The starting design was a nanobody directed against the transcriptional regulator MraZ. Its CDR1 lay against a helical surface of the target, CDR2 met a neighbouring hydrophobic patch, and CDR3 reached across to strands and loops. All structures and binding outcomes described here were computed, and none was measured experimentally.

Target sequence: MERFLGRHPKKIDAKGRVSIPAPFRAVLAHDGFEGLFCVRALWEPAVEAGGNALIAQIDAAVSGYDGFSPEHLHLAATLMGAGDTLSIDGEGRIVVPDWIREAAGITDEIVFVGLGQKFQFWAPEAFKAFEAKARAAAAELLARGREVRT

Starting nanobody: QVQLQESGGGLVQAGGSLRLSCTVSGRLSIFAELGWFRQAAGKGREFVAAMRVVLGTTYHTDSVKGRFTISKDSAKNTMYLQMNSLKPEDTAVYYCAHRVIGLGIDDPEKYPNWGQGTQVTVSS

Here is the predicted structure of the unmutated complex.
Amino acid sequence: MERFLGRHPKKIDAKGRVSIPAPFRAVLAHDGFEGLFCVRALWEPAVEAGGNALIAQIDAAVSGYDGFSPEHLHLAATLMGAGDTLSIDGEGRIVVPDWIREAAGITDEIVFVGLGQKFQFWAPEAFKAFEAKARAAAAELLARGREVRT
Amino acid sequence: QVQLQESGGGLVQAGGSLRLSCTVSGRLSIFAELGWFRQAAGKGREFVAAMRVVLGTTYHTDSVKGRFTISKDSAKNTMYLQMNSLKPEDTAVYYCAHRVIGLGIDDPEKYPNWGQGTQVTVSS
């Protein structure tokens, strides 16, 4: 199974384009989704990105609701308001739309962060802050696990 | 497991109107897109209009802009194509098609799921 892995900082060029990391393009090619599906992350100042696997994951999470039902509208407005598919050009670049820049606080650089079946777009400083918090939280969890076992 | 059934086709004089319906059964993705395509005799399928179902965003090919309107009735699980000011060149089999979001909303090859079609004939 192909997986999105690692952290890949990339600069946005003067035309507003950024290269998708080559390992991520390989995973996208195996996934078979044409282009790059992007949606606003619910819990982080980031954008979620991927292909068919990401779309299926979101649909599974909301599987109790019909796309025509009124109950779906609140959930869909949250998820769909930032969802779109981006073209990848012949050199593996995307044009970064304003809604992604706004959602993730991105100016001139994107950190591409692999999460297995999906990846995320981060502003460099926002990711640095998130990573520091995540590392501290993981250390506390491991310490608690040892305490419970003793 | 999404199934589509078109209705509302028929014979109409130039300048007239028709309303096509596409009734949808089965569970739609929240990223579902529905499209109307048409196929004139001896030609390939041509994009007419499409919508992102949940958001209501609509798309029309230039030749039908201002004349055709795509809409939905969520209570009836039905998408509509209102066709006004019909011309003989609108004569075709009209198809409803379904996909989950992607590039090329106007490309019939990007839609894996199709209804049976309904004939629209516009006489002069």

Residues are numbered sequentially along each chain, without an antibody numbering scheme. Changes were made only in the binder, and each mutant was compared with the parent sequence, meaning the best design up to that point.

## Mutant 1

The change Ile30→Glu replaced a CDR1 residue that packed against target Val62 and His72 and hydrogen-bonded through its backbone to target Asp59. Afterwards, the binder was predicted to bind more loosely. Glu30 kept those contacts and added a hydrogen bond to His72, but its carboxylate lay near Asp59, and repulsion probably outweighed the gain.

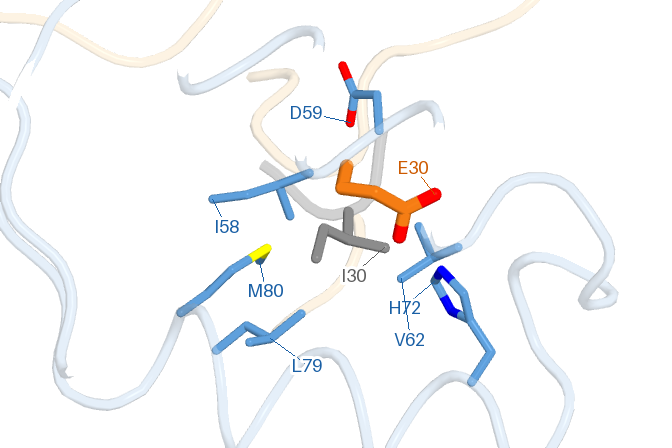
Ile30→Glu near target Asp59, Val62 and His72, with the old side chain gray, the new one orange and target residues blue. In every panel, a dashed line is a polar contact in that particular model; the text goes by what most predictions agree on, which may be fewer bonds.

## Mutant 2

Leu28→Phe, Ile101→Leu and Leu103→Arg were combined. Leu28 in CDR1 had touched target Phe68, while in CDR3 Ile101 lay on target Phe37 and Leu103 on target Glu34, Thr85 and Ser87. Predicted binding trailed far behind that of the parent sequence. No reliable complex emerged, so no single change could be blamed.

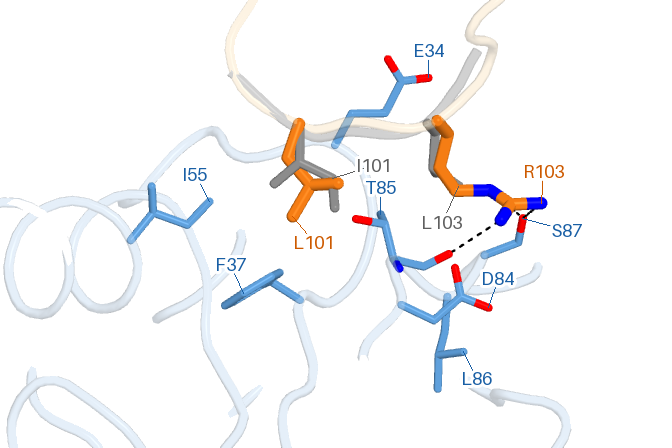
Leu103→Arg and Ile101→Leu near target Glu34, Phe37, Thr85 and Ser87.

## Mutant 3

Ser29→Arg, Val100→Ile and Lys110→Asp altered a hydrogen-bond partner of target Asp59, a residue grazing target Ile55, and a salt-bridge partner of target Glu34, respectively. Engagement was expected to be severely impaired. The binder's placement became uncertain, although an aspartate facing Glu34 would plausibly turn attraction into repulsion.

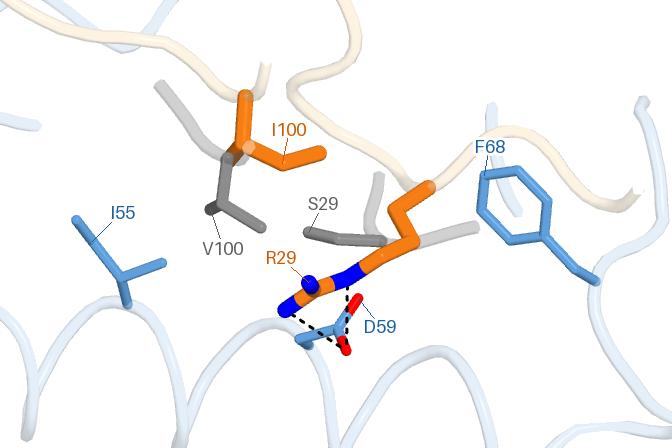
Ser29→Arg and Val100→Ile with target Ile55, Asp59 and Phe68.

## Mutant 4

Ile101→Tyr enlarged the side chain resting on target Phe37. The mutant was predicted to bind less tightly. Tyr101 still touched Phe37 and also reached target Met80, so lost contacts did not explain the result. The site may have accommodated a bulky ring poorly.

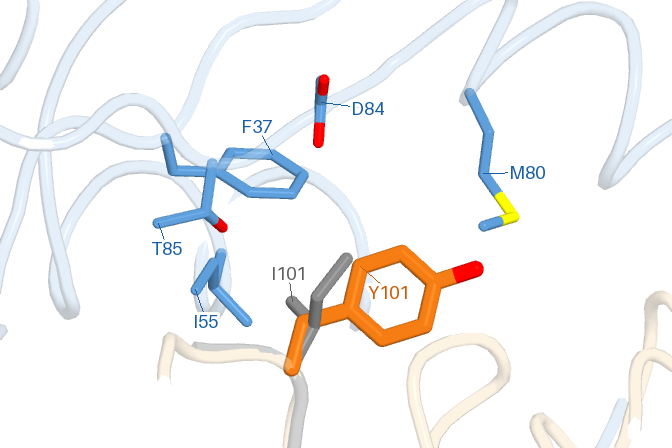
Ile101→Tyr beside target Phe37, Ile55 and Met80.

## Mutant 5

Ile30→Phe placed an aromatic ring where isoleucine had met target Val62 and His72. Predicted binding surpassed that of the parent sequence. Phe30 retained these contacts and the backbone bond to target Asp59, and extended to target Ala76 and Met80. The uncharged ring probably filled the hydrophobic space between the helices more completely. This mutant became the parent sequence.

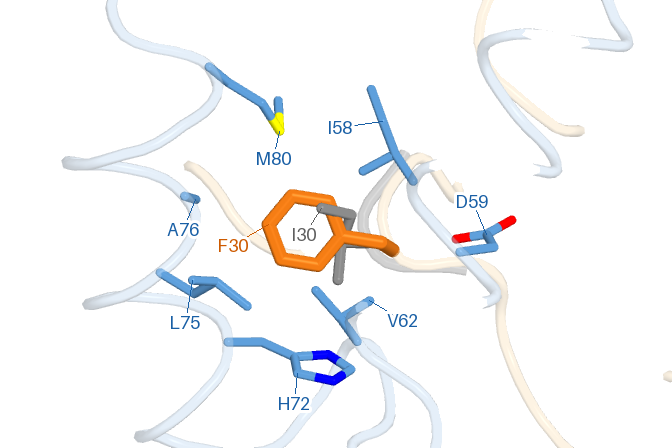
Ile30→Phe among target Val62, His72, Ala76 and Met80.

## Mutant 6

Ser29→Thr, Leu55→Ile and Leu103→Asn were made together. Ser29 had bonded to target Asp59, Leu55 in CDR2 had brushed target Leu73 and Ala76, and Leu103 had covered target Glu34, Thr85 and Ser87. Modelled engagement was greatly weakened. Without a dependable structure of the complex, the cause remained unresolved.

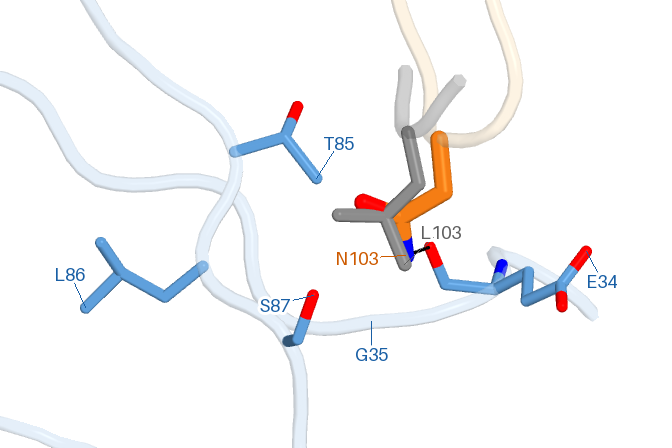
Leu103→Asn near target Glu34, Thr85 and Ser87.

## Mutant 7

Phe30→Ile restored the original residue between the helices, and Val54→Ala shortened a CDR2 side chain touching target Gly67 and His72. The binder was predicted to bind more loosely. Ile30 lost target His72 and Ala76, and Ala54 only skimmed the surface. The reversion alone could have accounted for the decline, given mutant 5.

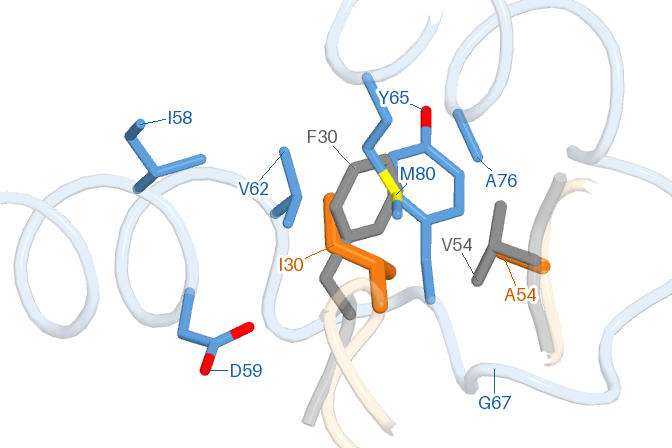
Phe30→Ile and Val54→Ala with target Val62, Gly67, Ala76 and Met80.

## Mutant 8

Arg52→Lys changed a CDR2 residue that hydrogen-bonded to the backbone of target Gly83. Computed binding fell short of that of the parent sequence. Lys52 found no stable partner, and binder Val24 and Leu28 lost contact with target Phe68. Lysine kept the charge but apparently could not reproduce the longer guanidinium side chain's bond in this setting.

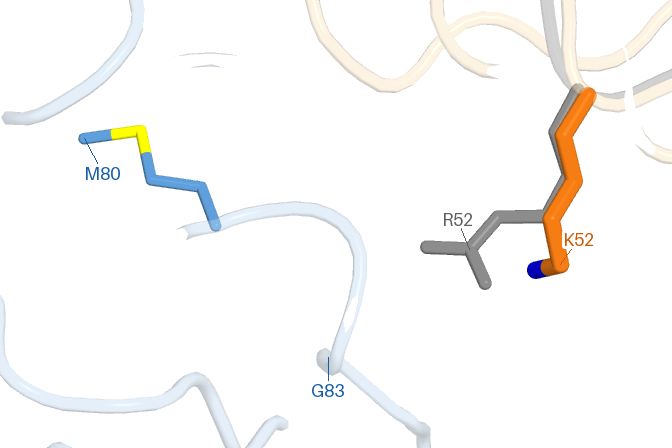
Arg52→Lys near target Met80 and Gly83.

## Mutant 9

Phe31→Tyr added a hydroxyl to a CDR1 ring packed against target Phe37, Ile55, Ile58 and Met80, while Arg52→Ser replaced the partner of target Gly83. Engagement was predicted to be strongly impaired. Tyr31 retained only Phe37 and Ile58, and Ser52 made no lasting contact. A hydroxyl may have suited the nonpolar pocket poorly, but the two effects were not separated.

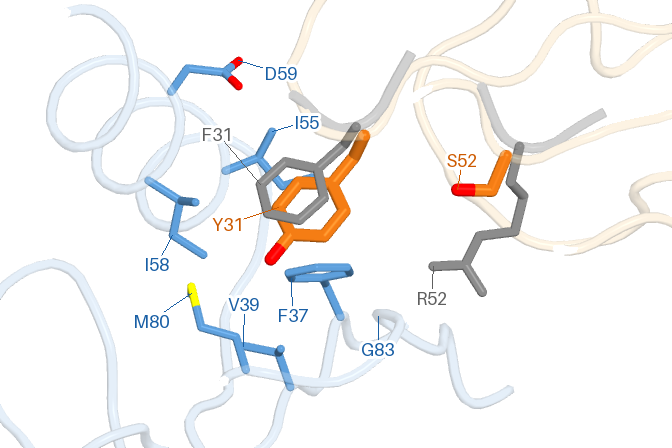
Phe31→Tyr and Arg52→Ser with target Phe37, Ile55, Ile58, Met80 and Gly83.

## Mutant 10

Phe30→Ile, at the helical site, was paired with Leu34→Lys, at a CDR1 position touching target Phe68. Looser binding was predicted. Ile30 again gave up target His72 and Ala76, and Lys34 made no persistent contact. Reduced hydrophobic packing was a likely cause, although the lysine's share was unknown.

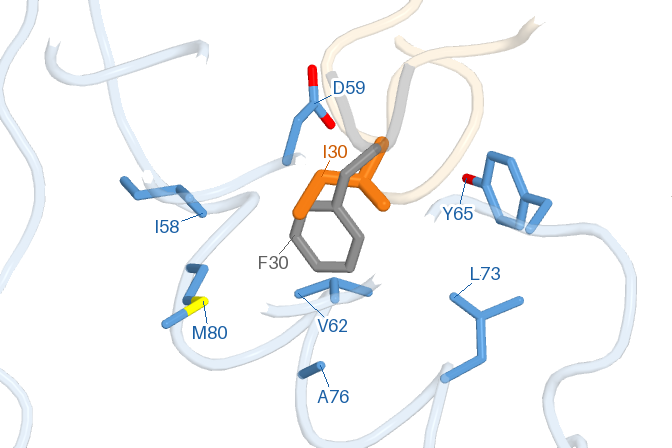
Phe30→Ile near target Val62, Ala76 and Met80.

## Mutant 11

Ser29→Lys and Ile101→Asn changed the residues facing target Asp59 and Phe37, respectively. Predicted binding lagged far behind that of the parent sequence. No binding arrangement could be assigned with confidence. A polar amide would be a poor partner for Phe37, but the lysine might also have contributed.

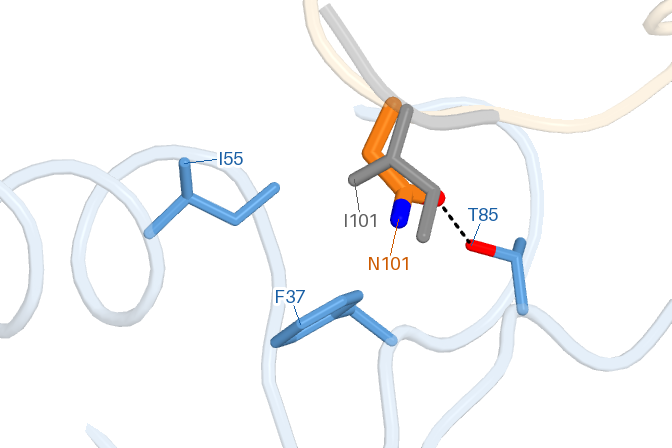
Ile101→Asn beside target Phe37, Ile55 and Thr85.

## Mutant 12

Leu28→Ile altered a contact with target Phe68, and Leu103→Phe enlarged the residue on target Glu34, Thr85 and Ser87. Engagement was expected to be impaired. Phe103 added target Gly35 and Leu86 to its contacts, but Ile28 disengaged and binder Ser74 lost a hydrogen bond to the Phe68 backbone. Losses on one side may have outweighed gains on the other.

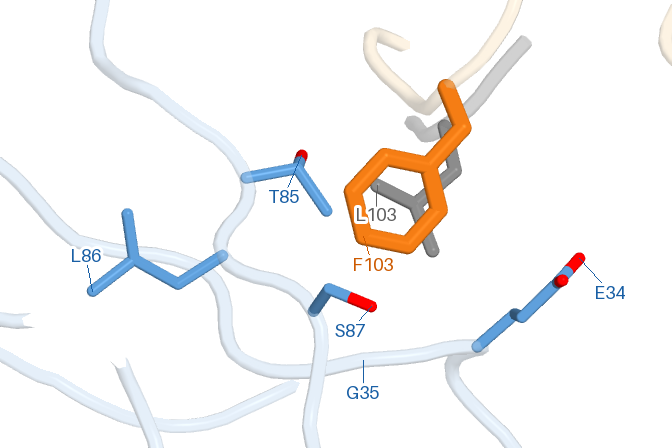
Leu103→Phe with target Glu34, Gly35, Thr85, Leu86 and Ser87.

## Mutant 13

Leu28→Tyr, Ile101→Trp and Leu103→Thr replaced the aliphatic residues on target Phe68, Phe37 and the Thr85 region, respectively. The binder was predicted to bind far more loosely. Its position on the target was unresolved. Crowding by tryptophan would agree with mutant 4, but remained only one possibility.

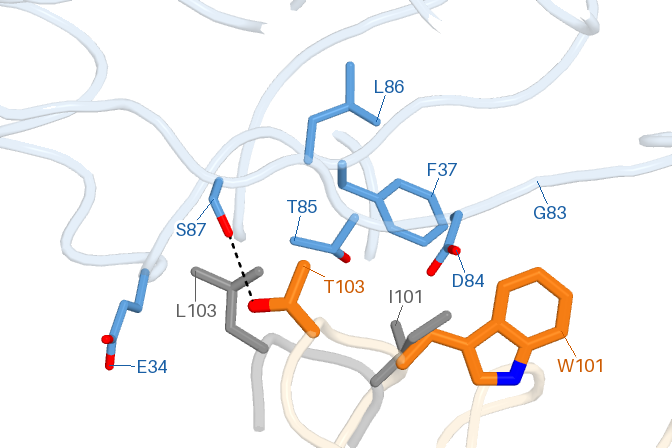
Ile101→Trp and Leu103→Thr near target Glu34, Phe37, Thr85 and Ser87.

## Mutant 14

Phe31→Gly removed the ring lying among target Phe37, Ile55, Ile58 and Met80. Modelled binding dropped far below that of the parent sequence. Gly31 made no stable contact, and binder Phe30 moved toward the vacancy, leaving target Val62 and Ala76. One ring evidently could not serve both sites, suggesting that Phe31 was an anchor.

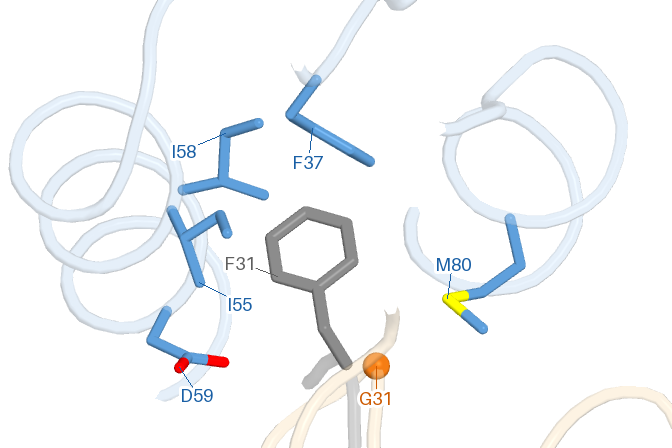
Phe31→Gly among target Phe37, Ile55, Ile58 and Met80.

## Mutant 15

Arg27→Lys, Ile101→Arg and Lys110→Ala were combined. Arg27 in CDR1 had grazed target Gly64 and Tyr65, Ile101 had rested on target Phe37, and Lys110 had paired with target Glu34. Predicted engagement was much reduced. Lys27 remained peripheral, Arg101 kept Phe37 and bonded to the target Gly83 backbone, and Ala110 lost the salt bridge. That loss, or charge beside Phe37, may have outweighed a new salt bridge between binder Arg52 and target Asp84.

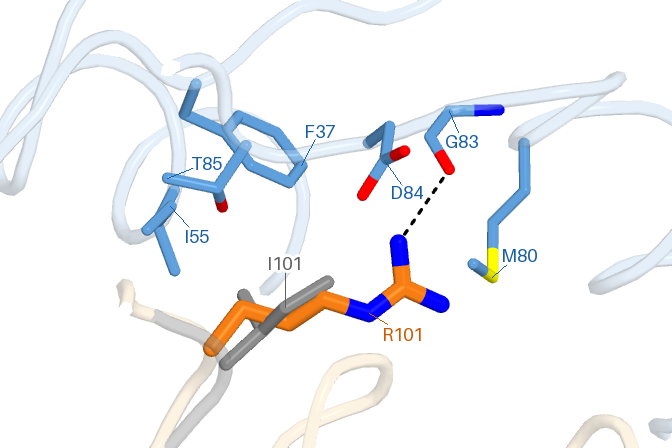
Ile101→Arg near target Phe37, Gly83 and Asp84.

## Mutant 16

Ser29→Asn changed the hydrogen-bond partner of target Asp59, and Ile101→Val shortened the residue on target Phe37. The binder was predicted to bind more tightly. Asn29 both bonded to and packed against Asp59, which also gained a salt bridge from binder Arg27. Val101 touched target Ile55 as well as Phe37. A fuller polar network and a closer hydrophobic fit could each have helped. Both changes entered the parent sequence.

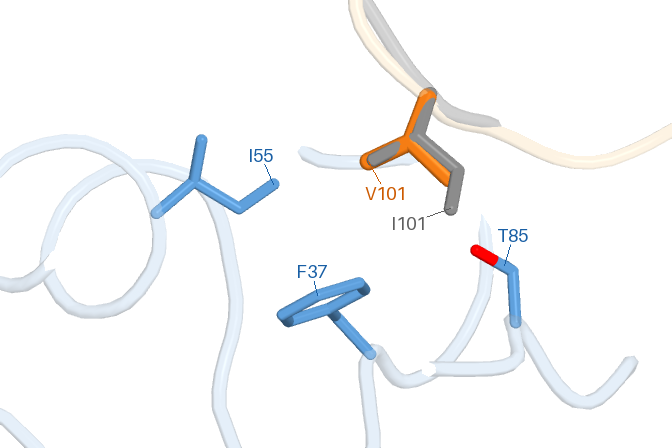
Ile101→Val beside target Phe37, Ile55 and Thr85.

## Mutant 17

Arg52→Lys, Val54→Phe and Leu55→Phe all lay in CDR2. In the parent sequence, Arg52 bonded to the target Gly83 backbone, Val54 had no steady partner, and Leu55 touched target Gly81 and Ala82. Predicted binding exceeded that of the parent sequence. Lys52 merely brushed Ala82, but Phe54 and binder Phe30 reached target Leu73, and Phe55 added target Ala77. Since Arg52→Lys alone had been unfavorable, the added aromatic packing probably compensated, though neither ring was tested separately. All three changes were retained.

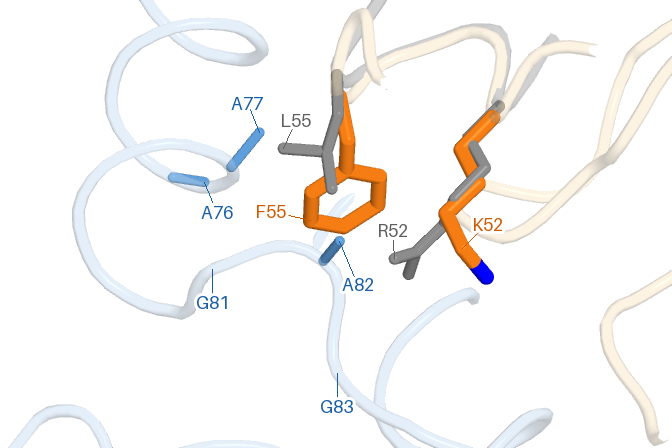
Leu55→Phe and Arg52→Lys near target Ala77, Gly81, Ala82 and Gly83.

## The resulting design

Mutant 17 was the best design overall, with a confidently modelled interface and predicted binding far stronger than at the start. It carried Ser29→Asn, Ile30→Phe, Arg52→Lys, Val54→Phe, Leu55→Phe and Ile101→Val.

Final nanobody: QVQLQESGGGLVQAGGSLRLSCTVSGRLNFFAELGWFRQAAGKGREFVAAMKVFFGTTYHTDSVKGRFTISKDSAKNTMYLQMNSLKPEDTAVYYCAHRVVGLGIDDPEKYPNWGQGTQVTVSS

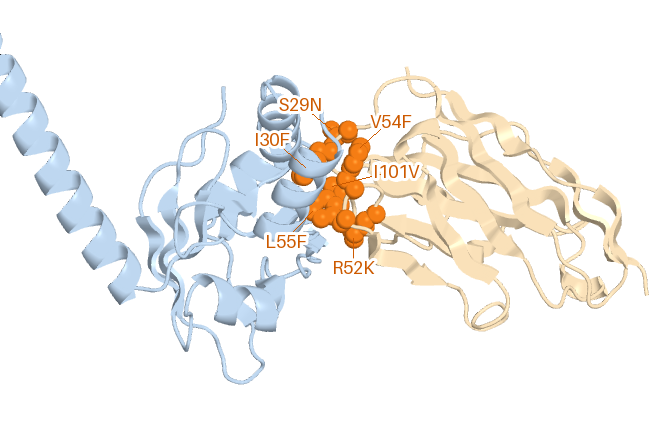
The whole final complex, with the target pale blue, the binder pale orange and side chains differing from the start shown as orange spheres.

The predictions favored a hydrophobic core built on two binder phenylalanines: Phe30 against target Ile58, Val62, Leu73, Ala76 and Ala77, and Phe31 against target Phe37 and Ile58. These had the most direct support from single changes. Binder Phe54 and Phe55 extended the core over target Leu73 and the Gly81–Ala82 loop. In CDR3, the favored designs had a compact aliphatic residue at 101 and leucine at 103.

At the edges, the predictions favored complementing the target's acidic residues, with binder Arg27 and Asn29 at Asp59 and binder Lys110 at Glu34. They disfavored negative charge at binder position 30, removal of the ring at 31, tyrosine at 101, and loss of Arg52 without added packing nearby. Polar or charged residues at 101 and 103, long basic residues at 29, and replacement of Lys110 also accompanied much weaker predicted binding, but only in combination with other changes.